Side-chain changes in a minibinder against a bacterial 3-dehydroquinate dehydratase

Target sequence: MGFQFAVLNGSNLNWLGKRERAIYGLESWGAIWNRLQKWAPSQDANLTYFQSNSEGTLIDTLQEIDSKVDGVVFNPGAYAHTSIALRDCVASLRVPVVEVHLSKLSKREKFRQFSFIADVAQITIVGFGADGYLLGLTWLKYFYDRSEQR

Starting binder sequence: EKNIIEIGEGIYLRFGPDLTKEEKIEALKQAKKIFEKQLSEYKKSSKEAKKIIKNIEEKIEEIKNQ

Predicted complex (target, then binder):
């Protein structure tokens, strides 16, 4: 069976490649997802994808998949900067979470420089563009490989 | 913040509170591979990518010496 990793995109990230392309880049989510799916077989991994604009749906999704996946790469969008509820959810999960933001947050509004998720995530990856998702997945694979080392 | 390592302008990793030195180093090594692949695929000299790779190498050594 191999590893099961989820990629979860929060608010407005269904618009990747469609809006604010100077901030998030020209690559559509479909193109990004295809690159991640090409990575997965080489690592004996299977990927699932979820996206919602709803804070509550993101929480319900994380709670449901916690027993079904080995780790989550989570781009919370703006909820990183506002949501104690998502922070508490992530803190309670059994599986590791890697937080991702595509844009260079330090070059945007000051309030985007703080993340409620960062203290409860394994790593927060910022400003790598779409490659941030790949880095998150490769680190999650390492997380399990290190526990099996001899 | 101690747990933030900036490797380029606006490009950084923030490590969770419980990561070990080895786990931090591995994250930096994987980030380095991403920029090395970008250099090889575009065939253009990229001063930014080369600078980021060099900065990552320096940060790895700093962590090793803590």
């Amino acid at each position: 069976m191999g590893f099961q990793f989820a990629v979860l995109n929060g608010s407005n990230l269904n618009w990747l490649g469609k809006r604010e392309r100077a901030i998030y880049g020209l690559e559509s989510w479909g193109a990004i997802w295809n690159r991640l799916q090409k990575w997965a077989p080489s690592q004996d991994a299977n990927l699932t994808y979820f996206q919602s604009n709803s804070e509550g749906t993101l929480i319900d999704t994380l709670q449901e998949i916690d027993s079904k996946v080995d780790g989550v790469v989570f781009n919370p969008g703006a909820y990183a900067h506002t949501s104690i509820a998502l922070r508490d959810c992530v803190a309670s999960l059994r599986v590791p979470v890697v937080e991702v933001h595509l844009s260079k947050l330090s070059k945007r509004e000051k309030f985007r420089q703080f993340s409620f998720i960062a203290d409860v995530a394994q790593i927060t990856i910022v400003g790598f563009g779409a490659d941030g998702y790949l880095l998150g997945l490769t680190w999650l694979k390492y997380f399990y490989d290190r526990s099996e080392q001899r | 913040e101690k747990n933030i390592i900036e490797i380029g302008e606006g490009i950084y990793l923030r490590f969770g509170p419980d990561l070990t030195k080895e786990e931090k180093i591995e994250a930096l090594k994987q980030a380095k591979k991403i920029f090395e692949k970008q250099l090889s695929e575009y065939k253009k000299s990229s001063k930014e990518a080369k600078k980021i790779i060099k900065n990552i190498e320096e940060k790895i050594e700093e962590i090793k010496n803590q």

The site on the dehydratase comprises a strand (I123 to V126), nearby loops carrying D119, Q122 and F128, and helical surfaces bearing K107 and D131 to R146. The 66-residue binder pairs its second strand with the target strand and lays its first helix against the latter helical surface. Residues numbered above 100 all belong to the target, the rest to the binder. Every structure and every gain, loss or tie described here is computed, not measured.

Each mutant is made from, and compared with, the best design so far.

1. The first mutant combines I7V and A27K. I7 rests on target F128, while A27 only grazes I123, L135 and W139. The pair is predicted to be very harmful. V7 still reaches F128 and K27 meets W139, but binder L19 loses its hold on Q122, I123 and W139. A long, charged side chain may fit poorly in this hydrophobic space.

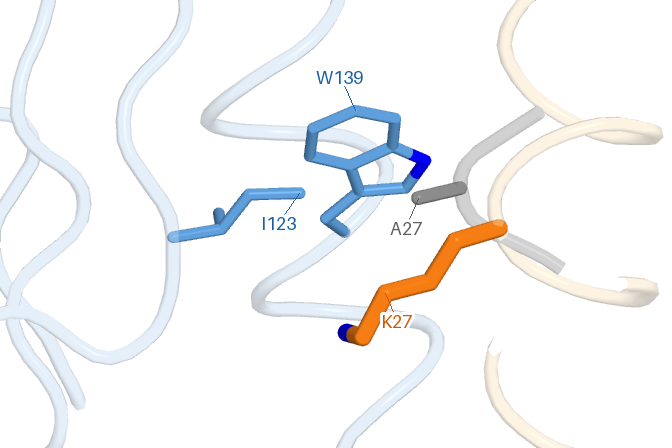
A27K beside target I123 and W139, with the old side chain gray, the new one orange and target residues blue. In every panel, a dashed line is a polar contact in that particular model; the discussion ignores those that don't recur across predictions.

2. E9S shortens a glutamate that forms a salt bridge with target K107, and E22K reverses a charge at the edge of Y142. The changes are predicted to be harmless, though not helpful. S9 hydrogen-bonds to K107 and K22 sits near the like charge of R146, so the salt bridge seems dispensable.

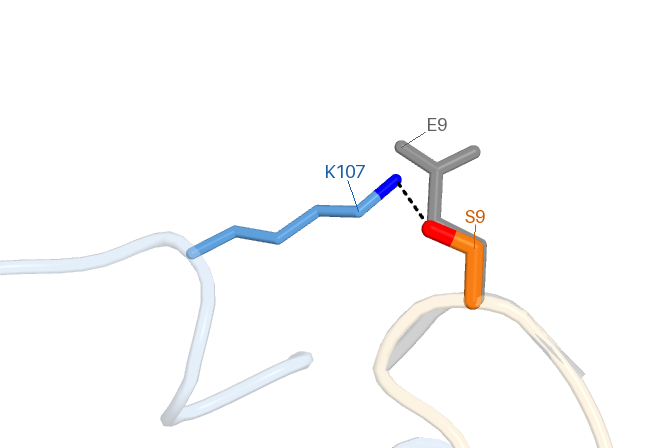
E9S with target K107.

3. L13W enlarges a strand residue lying on target I123, I125 and F128, and A27V enlarges the alanine near W139. This mutant comes out far behind in the prediction. W13 keeps the same partners and V27 meets W139, yet L19, E23 and Q30 each lose a contact. The added bulk may shift the binder's loop and helix.

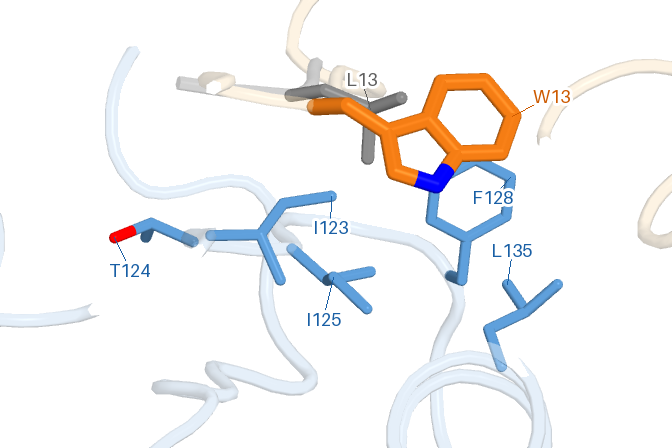
L13W among target I123, I125, F128 and L135.

4. I7S, I11Y, E23Y and E48Y come together. I7 touches target F128; I11 touches K104, G127 and F128; E23 lies on W139 and Y142 and pairs with R146; E48 skims K104. The calculation disfavors the set. Y11 retains its partners and Y23 adds F143, but S7 and Y48 have no lasting contact, and the salt bridges to R146 and K107 disappear. Lost hydrophobic cover on F128 is one possible cause.

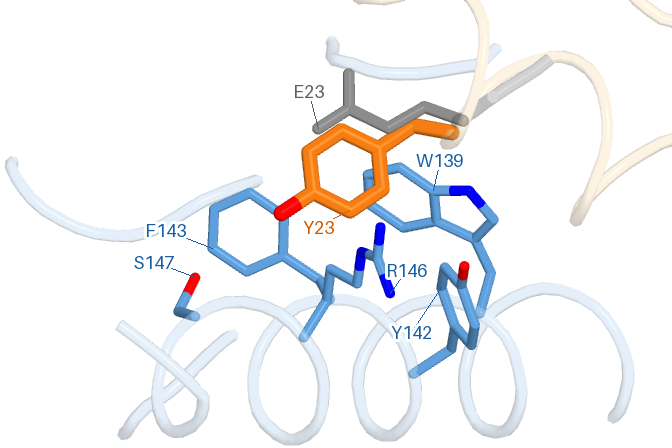
E23Y with target W139, Y142, F143 and R146.

5. I11D, L19Q, A31D and I34R place polar groups at four nonpolar positions. I11 and A31 flank target F128, L19 touches Q122, I123 and W139, and I34 touches D131 and L135. The calculation strongly disfavors this mutant and finds no reliable binding arrangement. The cost of burying several charges probably contributes.

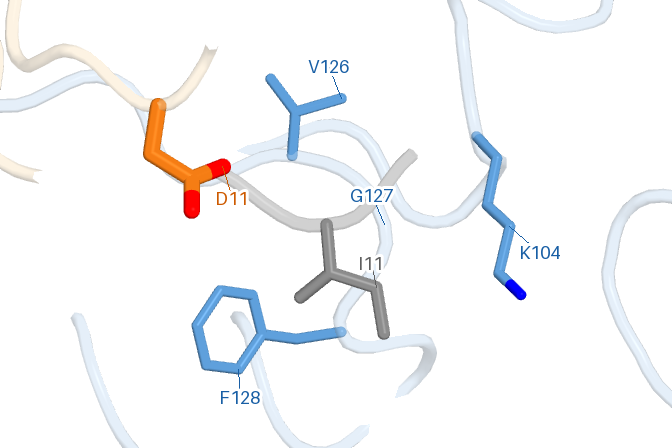
I11D, overlaid on the earlier design's pose, with target K104, V126, G127 and F128.

6. R14H replaces an arginine paired with target D119, and Q30H a glutamine hydrogen-bonded to T138 and the backbone of W139. The predicted effect is neutral. H14 preserves the contact with A118 and the backbone bond to T124, while H30 leans on L135 and T138. Neither side chain's original polar bonds appear essential.

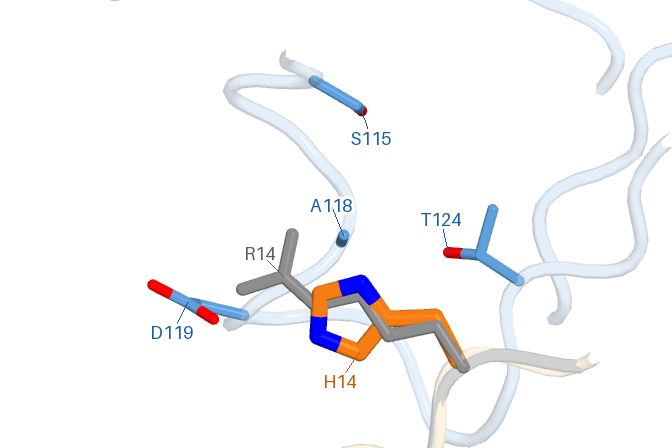
R14H near target A118, D119 and T124.

7. I7T and L13M alter two residues on target F128, of which L13 also touches I123 and I125. Together they are predicted to be harmful. T7 scarcely reaches F128, M13 loses I125, and binder Q38 lets go of D131. Looser hydrophobic packing is a likely explanation.

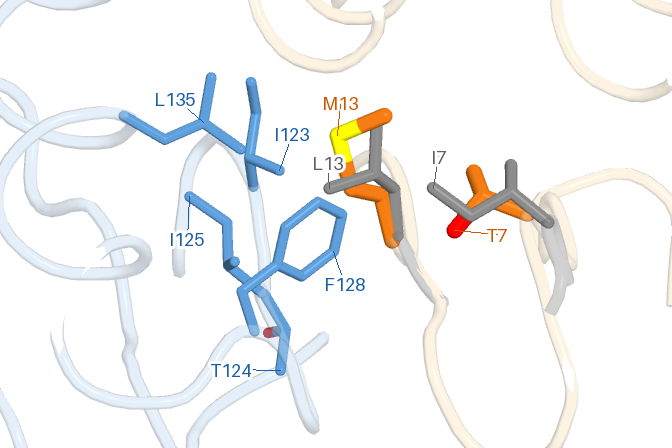
L13M and I7T near target I123, I125 and F128.

8. Q30T shortens the glutamine bonded to target T138 and W139, and A31L enlarges an alanine on F128. The mutant comes out behind in the prediction. Both new residues reach L135, with T30 still on T138 and L31 on F128. Since histidine also gives up the hydrogen bonds at position 30 without a net penalty, crowding at 31 is a plausible cause.

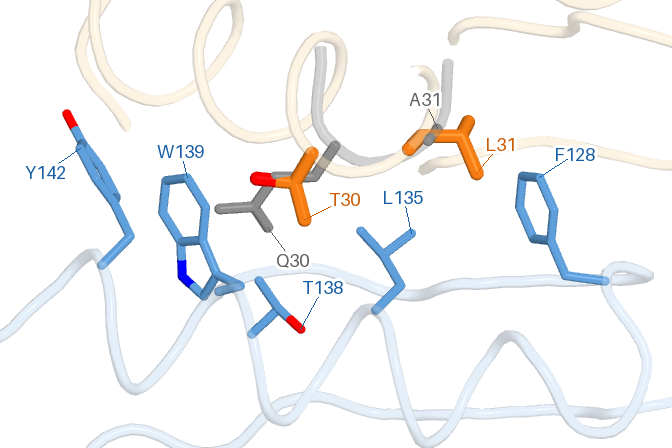
Q30T and A31L with target F128, L135, T138 and W139.

9. E9P, E23F, Q30E and Q38R replace the polar partners of target K107, R146, T138 and D131, respectively. The calculation shows no clear preference. P9 nearly leaves K107, F23 adds F143, E30 rests on L135 and T138, and R38 forms a salt bridge with D131. Binder E22 also engages Y142 and R146. Gains and losses may cancel.

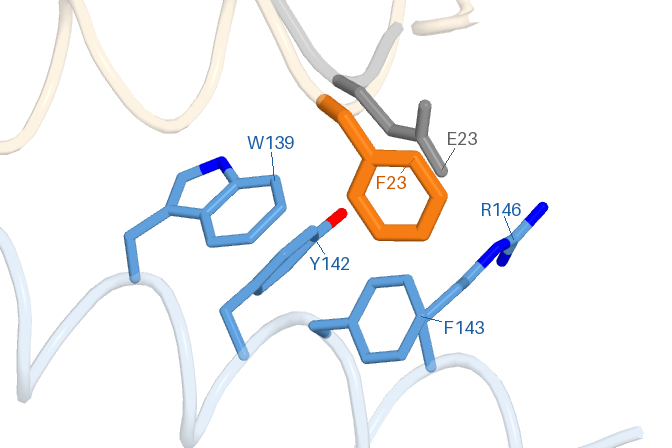
E23F against target W139, Y142, F143 and R146.

10. E9K and R14Q remove the partners of target K107 and D119, while A27I and A31V enlarge the alanines near W139 and F128. The combination is predicted to be harmful. Both salt bridges go, and K9 lies against another lysine. I27 and V31 gain hydrophobic contacts, but I7 loses F128 and L13 loses I123, suggesting that bulk on the helix displaces the binder's strands.

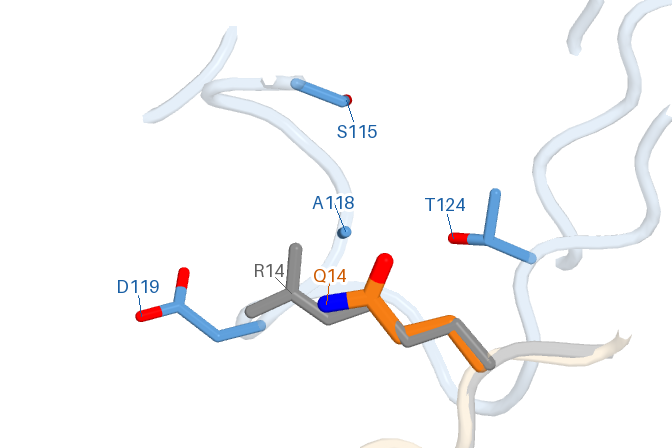
R14Q near target A118, D119 and T124.

11. The next changes are L13H, L19F, E22K and E26K. L13 covers target I123, I125 and F128, L19 touches Q122, I123 and W139, and both glutamates are near Y142. In the prediction the mutant falls far behind. H13 loses I125, whereas the other three keep their neighbors. A polar ring on the hydrophobic strand may be costly, as may extra positive charge near R146.

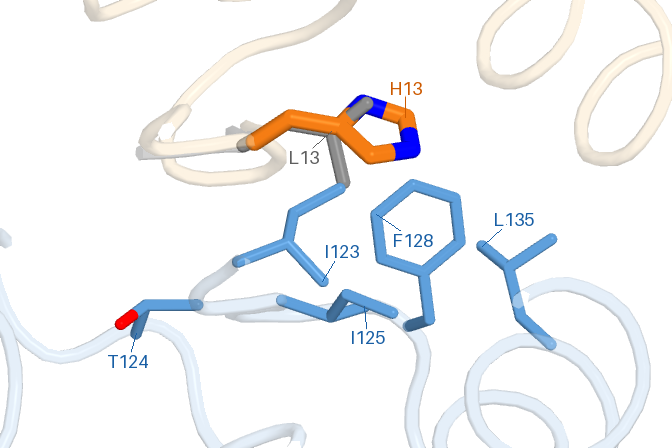
L13H among target I123, I125 and F128.

12. I11E, Y12F and R14V alter the paired strand, where the old residues touch target F128, V126 and D119, respectively; Q30E alters the partner of T138. These changes are strongly disfavored by the calculation. The backbone pairing survives and E30 stays on T138, but V14 loses A118 and D119. E11 forms a salt bridge with K104 yet leaves G127, and its charge beside F128 may be the main liability.

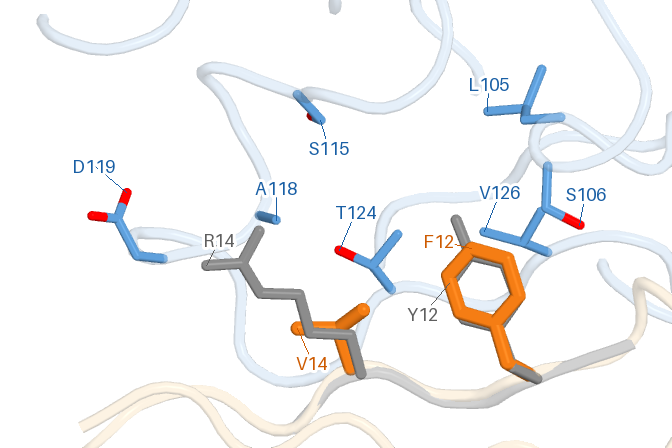
R14V and Y12F near target A118, D119, T124 and V126.

13. G16H adds a side chain where the backbone bonds to target Q122. E23L and Q30I replace the polar partners of R146 and T138, and E58K lies away from the interface. This set is predicted to be helpful and becomes the best design so far. H16 touches A121 and Q122, L23 adds F143, I30 covers L135, T138 and W139, and E22 bonds to Y142. Nonpolar side chains plausibly suit this largely hydrophobic helix face, though no single change can be credited.

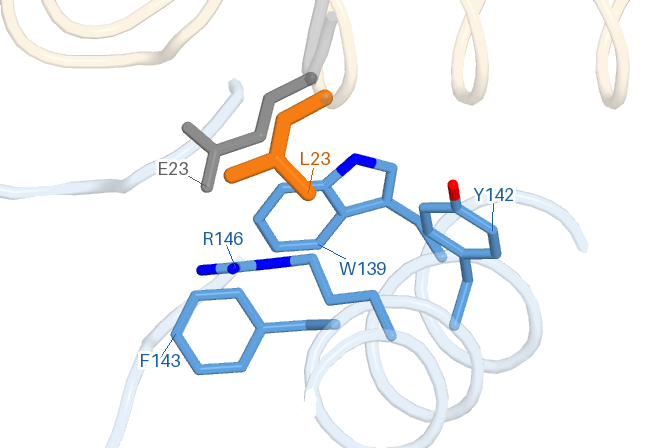
E23L against target W139, Y142, F143 and R146.

14. G10I, I11T, R14Y and H16W run along the binder's strand and its flanking loops. G10 skims target K104 and its neighbors, I11 touches K104, G127 and F128, R14 pairs with D119, and H16 touches A121 and Q122. The calculation disfavors the mutant. I10 takes over K104, T11 and Y14 hydrogen-bond to G127 and D119, and W16 loses A121. E9 also leaves K107, so replacing the glycine may distort the turn.

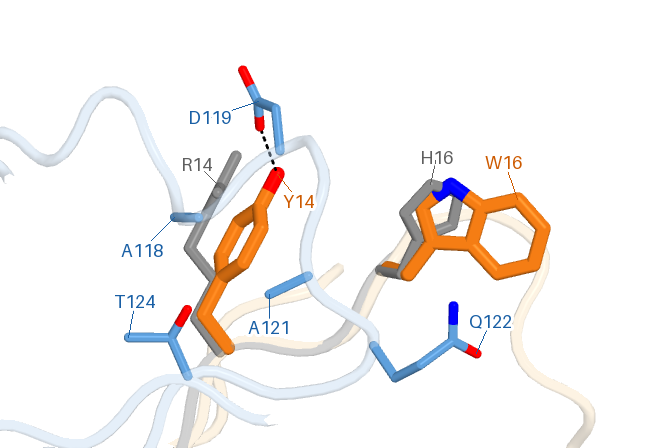
R14Y and H16W with target A118, D119, A121, Q122 and T124.

15. D18S and A49Y change two residues with no persistent target contact. The mutant comes out ahead in the prediction, and both changes are carried forward. Neither new residue engages the target, and H16 loses A121, so the contacts do not explain the gain.

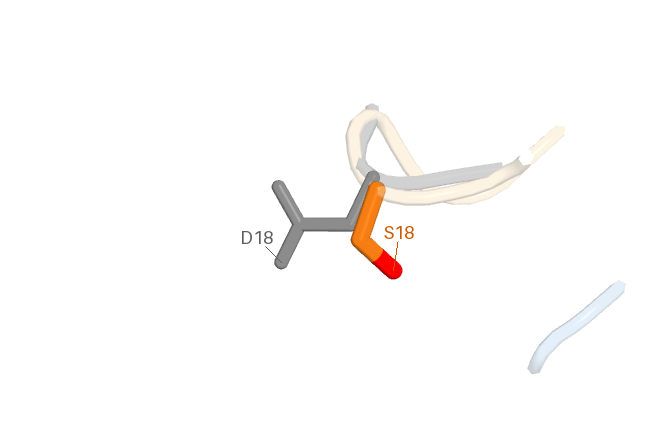
D18S, with no target residue near enough to be drawn.

16. Y12F removes a hydroxyl from the residue on target V126, and L23E restores glutamate where leucine touches W139, Y142, F143 and R146. The pair is predicted to be harmless but brings no advantage. F12 keeps the backbone bond, and E23 trades F143 for the R146 salt bridge. Leucine at 23 is therefore unlikely to account alone for the gain in mutant 13.

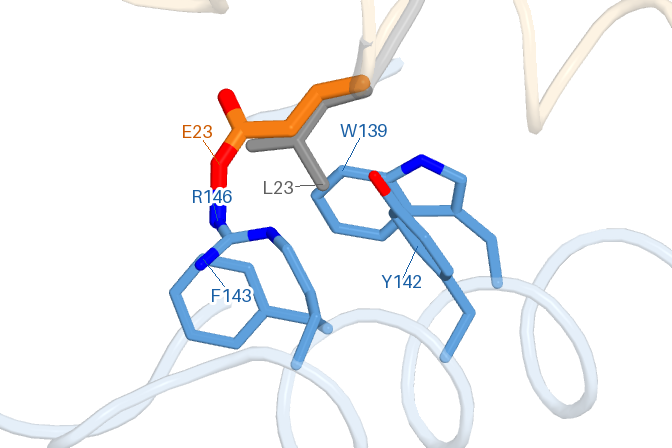
L23E with target W139, Y142, F143 and R146.

17. Q38K replaces a glutamine hydrogen-bonded to target D131, and S45Y alters a loop residue outside the interface. The calculation favors this mutant, which becomes the best design so far. K38 forms a salt bridge with D131, while Y45 makes no stable contact. The charge pair may help, although arginine forms one too in mutant 9 without a net gain.

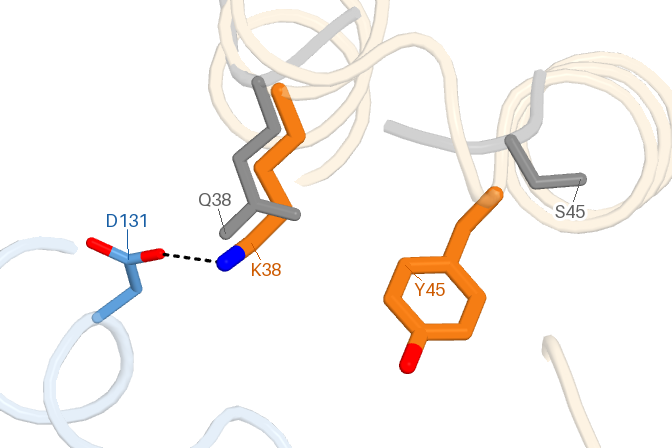
Q38K and S45Y, with target D131.

18. Y12F and L23E are now applied to the design carrying K38, again replacing the tyrosine on target V126 and the leucine on W139, Y142, F143 and R146. The two designs come out level in the prediction. F12 stays on V126, E23 again exchanges F143 for a salt bridge, and E22 leaves Y142. Polar and nonpolar contacts at 23 appear roughly interchangeable.

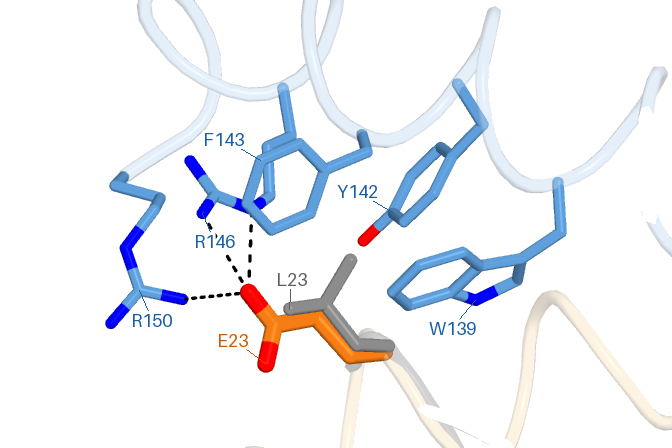
L23E near target W139, Y142, F143, R146 and R150.

The best design overall is mutant 17, carrying G16H, D18S, E23L, Q30I, Q38K, S45Y, A49Y and E58K. It comes out far ahead of the start in the prediction, with a confidently modelled interface.

Final binder sequence: EKNIIEIGEGIYLRFHPSLTKELKIEALKIAKKIFEKKLSEYKKYSKEYKKIIKNIEKKIEEIKNQ

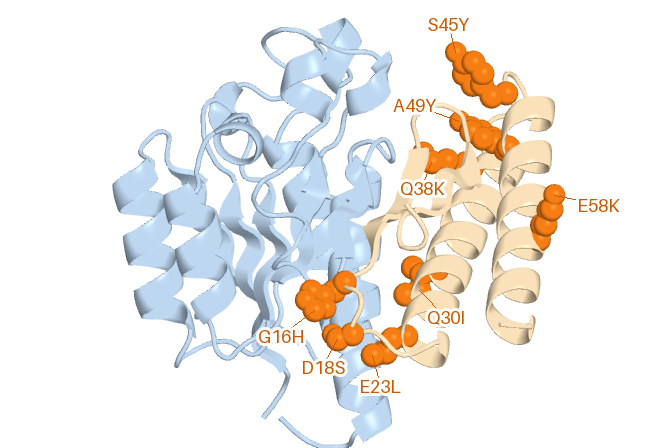
The final complex, with the target pale blue, the binder pale orange and side chains that differ from the start as orange spheres.

For this target, the predictions favor a binder whose residues 12, 14 and 16 pair through the backbone with V126, T124 and Q122, and whose I7, I11, L13 and F35 surround F128 with hydrophobic side chains. Small residues are preferred at 27 and 31. The favored helix places isoleucine at 30 on L135, T138 and W139, and lysine at 38 beside D131, while 23 accepts leucine or glutamate. The salt bridges to K107, D119 and R146 each seem replaceable. The changes to avoid are polar or charged groups in the patch around F128 and added bulk at 13, 27 or 31, although these preferences all come from mutants with several changes at once.